# Side-chain swaps in a minibinder against LptC

The target is the LPS export ABC transporter periplasmic protein LptC, from Cyclobacteriaceae.

Target sequence: MDTSLLQPYLGPISTVYDVDLVHSDSAIVRIRMEARKQLDFEDGNREFPEGIFIRFYDENGKMTSTIRADVGYYDRNANLYRGVGDVQVENIEKEQRLNTEELFWDPTAKKIFTEKFVTIREGETFLQGTGMDAKDDFSEYTIYKISDGRTILPEDS

Starting binder sequence: MEIFEFTIDENLKVKIKDGDNETVFRARRIIFHALEGEPLDYKDALAIFAFKEFDLEADFVFDDDGVDVEYDGEDPSVTIKLN

In silico complex, binder last:
């Protein structure tokens, strides 16, 4: 008997195109997620093989931060998103940018984190390190193992 | 094992309202990958999709243009539209 006939189907149960998801609280948009392609699996996991883009908004409806990645994953059991490949986080108000290769987003805890190398720029201030934990609006962050950092010293010009 | 595919090539809108929280999901096209022996009624497929997508365990409420699906309960409310 061909054992391939006994294997469970492990492919997606649905494929969804041009996804645009908007979550609001008390009529105020808080989160908007866009993806060109979403794969849904029987176990509730999802994949976004053509990229994922997420916008975050404050309680006044003002956009505070964005996340983009080349590929996205959603782990249903953990309720946890994971971005992989050229991950970019921007805080709009502070004009901060974070770059990494892998980032997790926990929408319940409203936190983002990674164990990978990160770079953070704010103007001419620059930090690098391994491992980071932050709020998903990127208002507060901790880099666990700083490997390079510099700040432009004040001077008269 | 045989996989059947059917496509809904229309704009989809799913609206979930749960108290003060609201989610609007939009998509242009959905392809369902059904296993042999499963129903292929597009209304059932959309209801199952919405249930799994938003982890719903309660009865659905659909408007006249949507799909009727029954929850075990009264909240949240769900509207599914194609066009």
């Amino acid at each position: 008997m061909d054992t391939s006939l006994l294997q469970p189907y492990l492919g997606p149960i649905s494929t969804v195109y041009d996804v645009d998801l908007v979550h609001s609280d008390s009529a105020i948009v808080r989160i908007r997620m866009e993806a060109r392609k979403q794969l849904d699996f029987e176990d509730g996991n999802r994949e976004f093989p053509e990229g994922i883009f997420i916008r975050f908004y404050d309680e006044n409806g003002k956009m505070t931060s964005t996340i983009r990645a080349d590929v996205g994953y959603y782990d249903r059991n953990a309720n946890l998103y994971r971005g992989v490949g050229d991950v970019q986080v921007e805080n709009i108000e502070k004009e901060q940018r974070l770059n990494t290769e892998e980032l997790f987003w926990d929408p319940t805890a409203k936190k983002i984190f990674t164990e990978k190398f990160v770079t953070i720029r704010e103007g001419e201030t620059f930090l690098q390190g391994t491992g980071m934990d932050a709020k998903d609006d990127f208002s507060e962050y901790t880099i666990y193992k700083i490997s390079d950092g510099r700040t432009i010293l004040p001077e008269d010009s | 094992m045989e996989i059947f595919e059917f496509t809904i090539d229309e704009n989809l809108k799913v609206k979930i309202k749960d108290g003060d929280n609201e989610t609007v999901f939009r998509a242009r096209r959905i392809i369902f990958h059904a296993l042999e022996g499963e129903p292929l009624d597009y209304k059932d497929a959309l209801a199952i999709f919405a249930f799994k997508e938003f982890d719903l365990e309660a009865d659905f409420v659909f408007d006249d243009d949507g799909v009727d699906v029954e929850y075990d309960g009264e909240d949240p409310s769900v509207t599914i539209k194609l066009n």

All structures and binding effects here are predicted from modelled interfaces rather than measured.

## Trial 1

Problem: With V24->I, F49->Q and E53->H in the starting binder, is binding tightened or loosened?

Solution: Loosened, by the model's account. In the binder's first helix, position 49 trades packing against target V16 for hydrogen bonds to target S14 and D40. Nearby H53 touches target R46 but lacks glutamate's salt bridge to it and hydrogen bond to target Q38. On the binder's third strand, I24 keeps its backbone bond to target V22. Either helix swap could be costly, and the starting design remains the current lead.

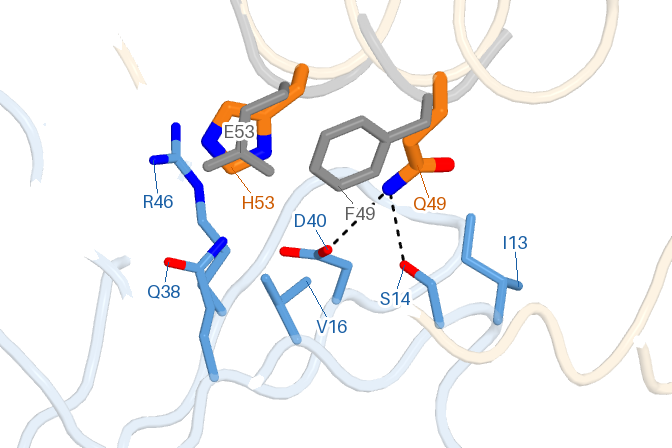
E53->H and F49->Q near target V16, Q38, D40 and R46, with old side chains gray, new ones orange and target residues blue. Each close-up shows one of several predicted models, with close polar atoms joined by dashes; only those that persist from model to model count as bonds in the text.

## Trial 2

Problem: After F25->I, A27->T and F49->Y, how well does this binder bind?

Solution: Probably about as well as before. On the third strand, F25 lies against target V16, V19 and L21, whereas isoleucine reaches only L21. Binder Y49 also loses V16, but T27 now meets it, perhaps compensating. The swaps are not kept.

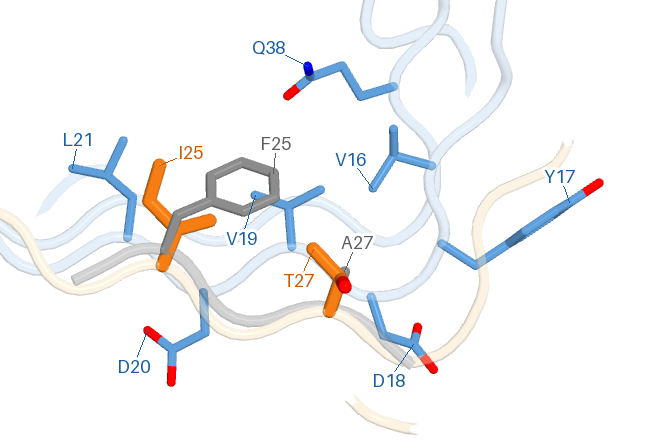
F25->I and A27->T beside target V16, V19 and L21.

## Trial 3

Problem: Does E53->W hurt the binder's binding?

Solution: No, predicted binding is essentially unchanged. Tryptophan gives up the salt bridge to target R46 and the hydrogen bond to Q38. Instead it rests against target L21, Q38 and R46 and hydrogen-bonds to D40. These changes may cancel out, and the current lead stands.

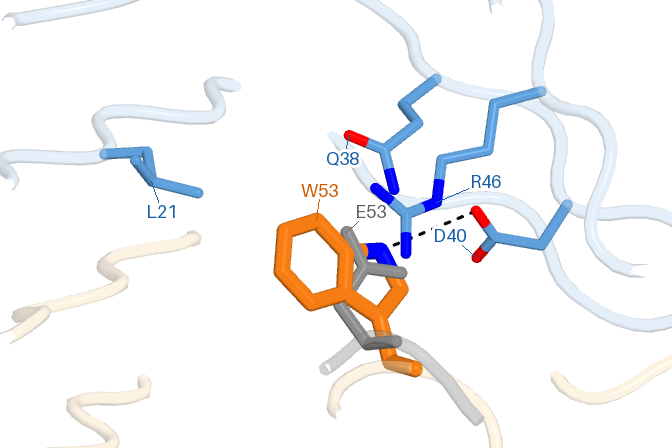
E53->W among target L21, Q38, D40 and R46.

## Trial 4

Problem: Hypothetically, would E53->Q make this binder worse at binding the target or better?

Solution: Better, the model predicts. Glutamate pairs with target R46 but also sits near the like-charged D40. Neutral glutamine loses the salt bridge while retaining hydrogen bonds to target Q38 and, through the backbone, R46. Binder I30 also gains contact with target S14. Tryptophan removes the charge too, without benefit, so the advantage may lie in easing repulsion while keeping the Q38 bond. This becomes the current lead.

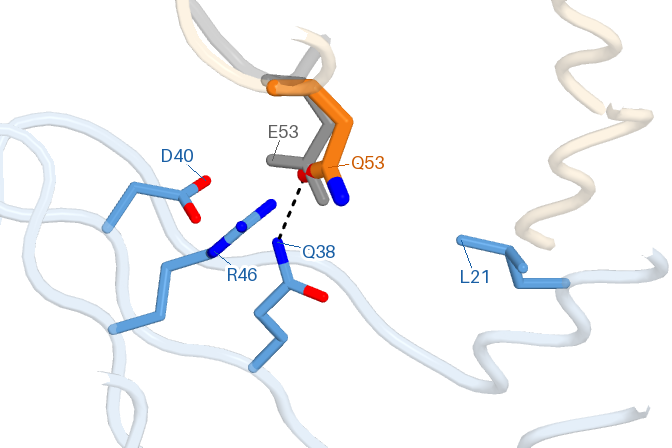
E53->Q beside target Q38, D40 and R46.

## Trial 5

Problem: With I30->Y, Q53->S and D55->Q, is binding tightened or loosened?

Solution: Loosened, by the look of the prediction. On the third strand, Y30 retains target V16 but loses S14. The shorter S53 hydrogen-bonds to target D40 instead of Q38. In a binder loop, Q55 replaces a salt bridge to target R76 with simple contact and a hydrogen bond to target Y74. No swap can be singled out, and none is kept.

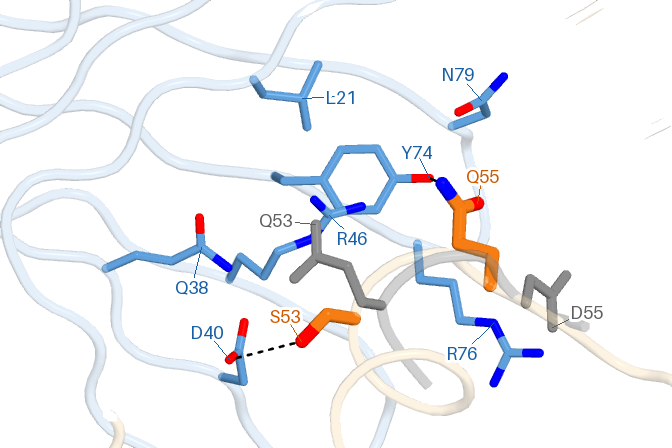
Q53->S and D55->Q near target Q38, D40, Y74 and R76.

## Trial 6

Problem: After R28->S, how well does this binder bind?

Solution: Probably about as well as before. This third-strand position keeps its backbone bond to target Y17, while a serine hydrogen bond replaces the salt bridge to target D18. The charge pair therefore seems dispensable. The current lead retains R28.

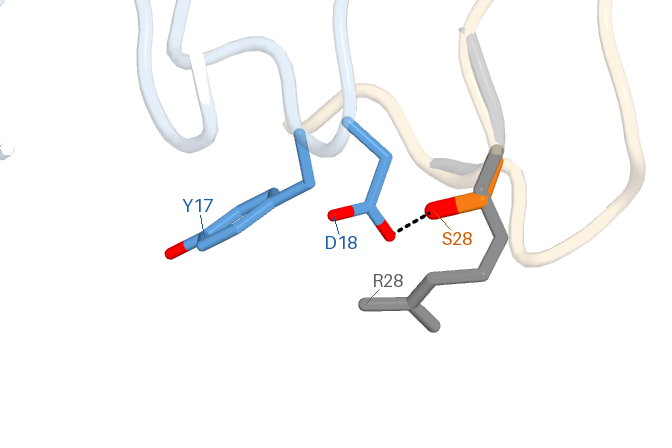
R28->S beside target Y17 and D18.

## Trial 7

Problem: Does F49->V hurt the binder's binding?

Solution: Yes, it is predicted to hurt. Phenylalanine reaches from the helix to target V16, whereas valine makes no lasting target contact. Binder I30 also loses target S14. Valine is hydrophobic but probably too short to cover this patch, so F49 stays.

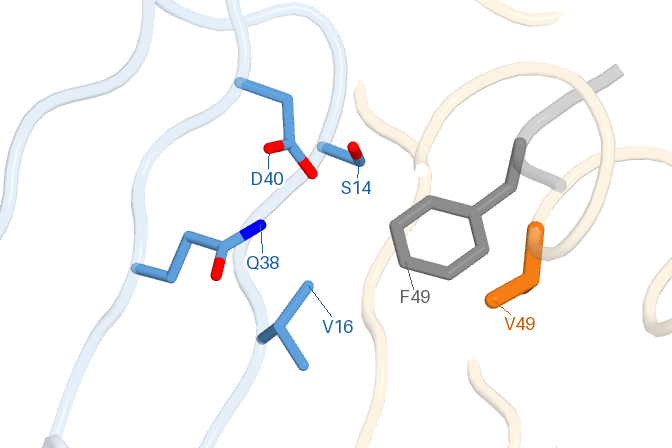
F49->V near target S14 and V16.

## Trial 8

Problem: Hypothetically, would A27->S, F32->L and L35->F make binding worse or better?

Solution: Neither, in the model. All are on the third strand. Serine, like alanine, only grazes target V16, Y17 and D18. Binder L32 largely loses the ring's contact with target S14, though binder F49 picks that residue up, possibly compensating. Position 35 meets target Y9 either way. The current lead is unchanged.

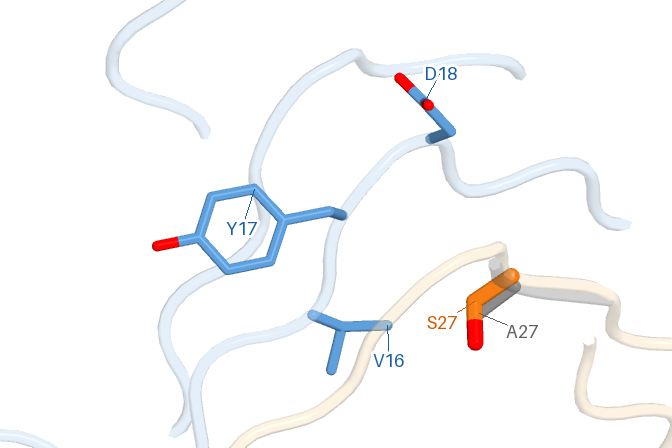
A27->S near target V16, Y17 and D18.

## Trial 9

Problem: With Q53->R, is binding tightened or loosened?

Solution: Seemingly neither, as modelled. Arginine loses the hydrogen bond to target Q38 and brings a like charge near target R46. However, it lies against R46 and keeps the backbone bond to it, while binder K52 gains a hydrogen bond to the backbone of target E42. The Q38 bond thus appears replaceable. Q53 stays.

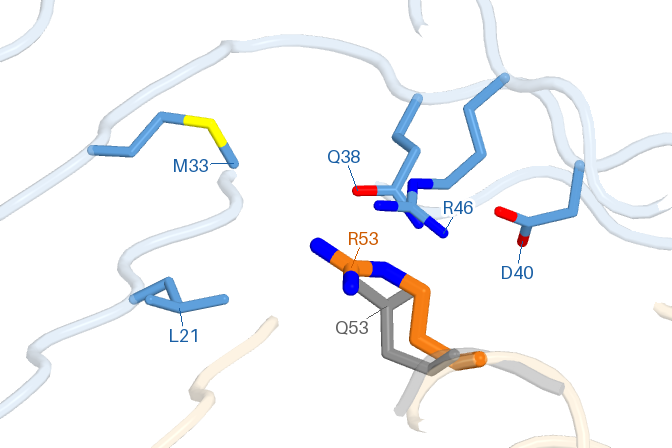
Q53->R among target Q38, D40 and R46.

## Trial 10

Problem: After I3->L, A27->W and K52->F, how well does this binder bind?

Solution: Probably less well than before. On the first strand, L3 preserves contact with target Y9. Binder W27 reaches target V16, while I30 loses target S14. In the helix, F52 lies against target I13 and E42 but forfeits lysine's salt bridge to E42. The lost charge pair or the added bulk could be responsible. None is carried forward.

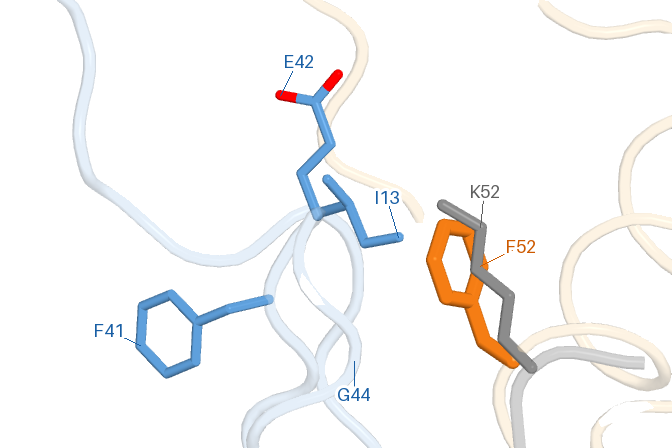
K52->F beside target I13 and E42.

## Trial 11

Problem: Does I30->Y alone hurt the binder's binding?

Solution: Yes, it hurts predicted binding. Tyrosine touches target S14 and V16, as isoleucine does, but neighbouring binder F32 loses S14. The larger ring may disturb local packing, though the contacts do not fully explain the drop. This swap could also contribute to the loss in trial 5. I30 stays.

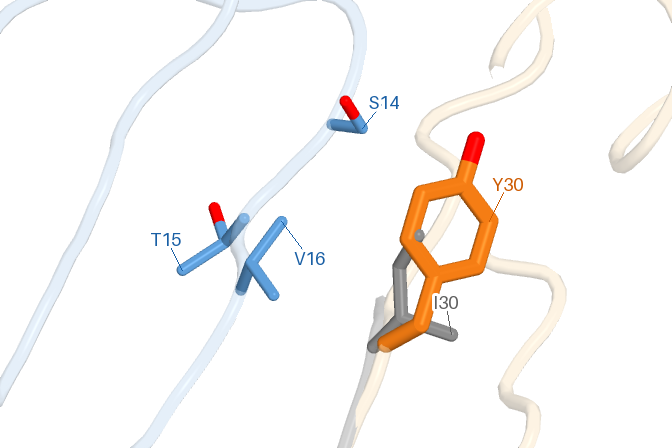
I30->Y beside target S14, T15 and V16.

## Trial 12

Problem: Hypothetically, would A27->S alone make binding worse or better?

Solution: Neither better nor worse, the model suggests. Both small side chains merely brush target V16, Y17 and D18, and the added hydroxyl finds no partner on the target. The current lead keeps alanine.

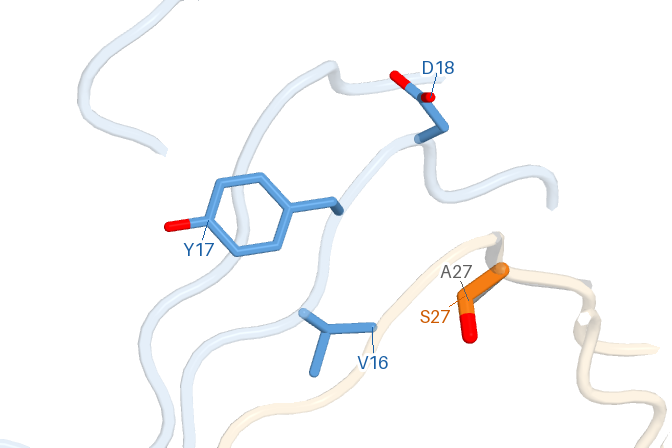
A27->S alongside target V16, Y17 and D18.

## Trial 13

Problem: With T7->V, V24->I and R29->P, is binding tightened or loosened?

Solution: Tightened, going by the prediction. Position 7, on the first strand, has no stable target contact before or after. Binder I24 keeps its backbone bond to target V22, and P29, like arginine, touches target Y17 and bonds to its backbone. Binder A27 gains target V19 and K52 bonds to the target's E42 backbone, while R28 and I30 lose packing against target D18 and S14, respectively.

Proline may stiffen the third strand in a suitable shape, with its carbonyl still able to accept a hydrogen bond, but no swap is isolated. All three enter the current lead.

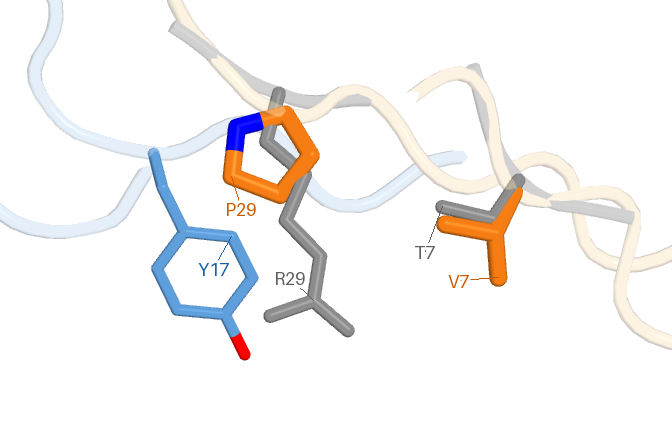
R29->P and T7->V, with target Y17 shown.

## Trial 14

Problem: After N21->T, K52->E and F62->A, how well does this binder bind?

Solution: Probably about as well as before. On the third strand, T21 keeps contact with target H23 and adds D25. Binder E52 leaves target I13 and E42 for a salt bridge with target R76, so this position seems able to switch partners. Loop position 62 has no persistent target contact in either form. The current lead stands.

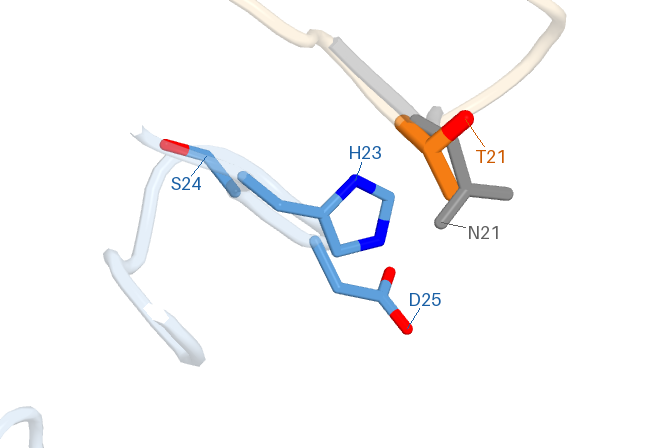
N21->T near target H23, S24 and D25.

## Trial 15

Problem: Does combining M1->F, F25->Y and F32->Y hurt the binder's binding?

Solution: Yes, predicted binding suffers greatly. At the binder's N-terminus, F1 keeps target Y9 but loses P8. Binder Y25 retains target V19 and L21 and adds a hydrogen bond to Q38, while Y32 still meets target S14. However, binder H33 loses packing with target P12 and S14 and its hydrogen bond to T15. That disruption may explain the drop, though which swap causes it is unclear. None is kept.

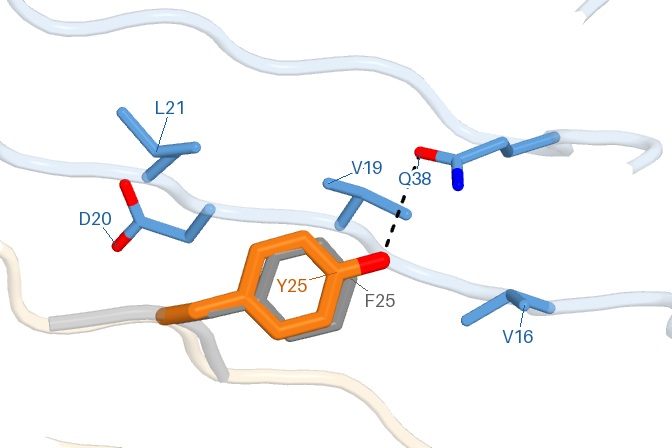
F25->Y among target V19, L21 and Q38.

## Trial 16

Problem: Hypothetically, would N21->Y, F25->M and I30->W make binding worse or better?

Solution: Far worse, the model predicts. In the current lead, these third-strand positions touch target H23, the V19/L21 patch and V16, respectively. The variant cannot be placed reliably, so its contacts are unknown. Excess bulk at 30 would fit trial 11, but remains a guess. The swaps are dropped.

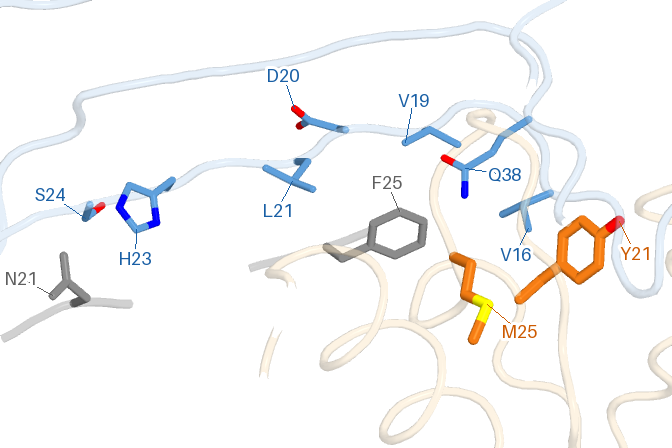
F25->M and N21->Y laid onto the earlier design's pose, near target V19, L21 and H23.

## Trial 17

Problem: With F25->I, P29->S and F49->I, is binding tightened or loosened?

Solution: Greatly loosened, by the model's account. Binder I25 keeps target L21 but loses V19, as A27 also does. S29 holds the backbone bond to target Y17 but no longer packs against it, and I49 fails to reach target V16. Binder R28 gains contact with Y17 and a salt bridge to target D18, apparently too little to offset the combined loss of hydrophobic packing. The current lead stands.

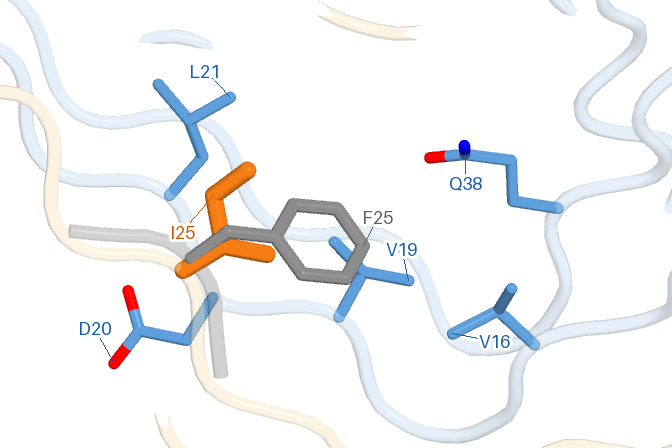
F25->I near target V16, V19 and L21.

## The resulting design

The best design overall comes from trial 13. It carries T7->V, V24->I, R29->P and E53->Q, has a confidently modelled interface and is predicted to bind better than the start.

Final sequence: MEIFEFVIDENLKVKIKDGDNETIFRARPIIFHALEGEPLDYKDALAIFAFKQFDLEADFVFDDDGVDVEYDGEDPSVTIKLN

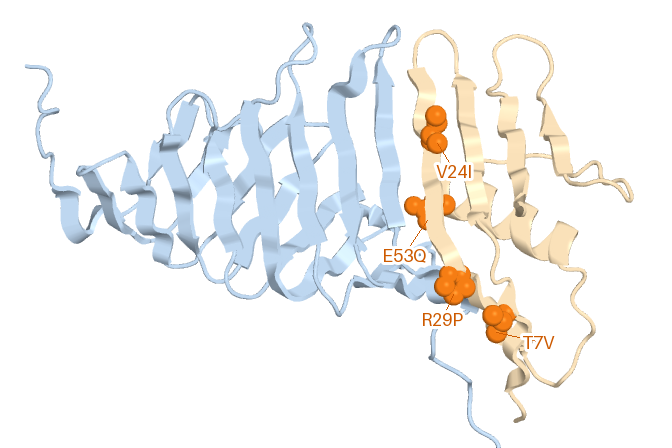
The whole final complex, with the target pale blue, the binder pale orange and side chains that differ from the start as orange spheres.

## What this target wants

The predictions favor a binder strand paired with the target's backbone from I13 to S26, through binder positions 20, 22, 24, 26, 28, 29, 31 and 33. Hydrophobic side chains accompany this pairing: F25 against target V19 and L21, and I30 and F49 against target V16. Binder H33 meets target residues P12 to T15, while M1 and I3 cover target Y9. Proline at 29 is favored, though only tested alongside V7 and I24.

At binder position 53, beside the target's oppositely charged D40 and R46, the predictions prefer glutamine to glutamate, with arginine comparable to glutamine. Binder D55 pairs with target R76, but its value is not tested alone. Serine is tolerated at 27 and 28.

The clearest things to avoid are tyrosine at 30 and valine at 49, each of which weakens predicted binding by itself. Every large predicted loss includes a swap of F25, yet isoleucine there is tolerated in one combination, so keeping that ring is a precaution rather than a firm rule.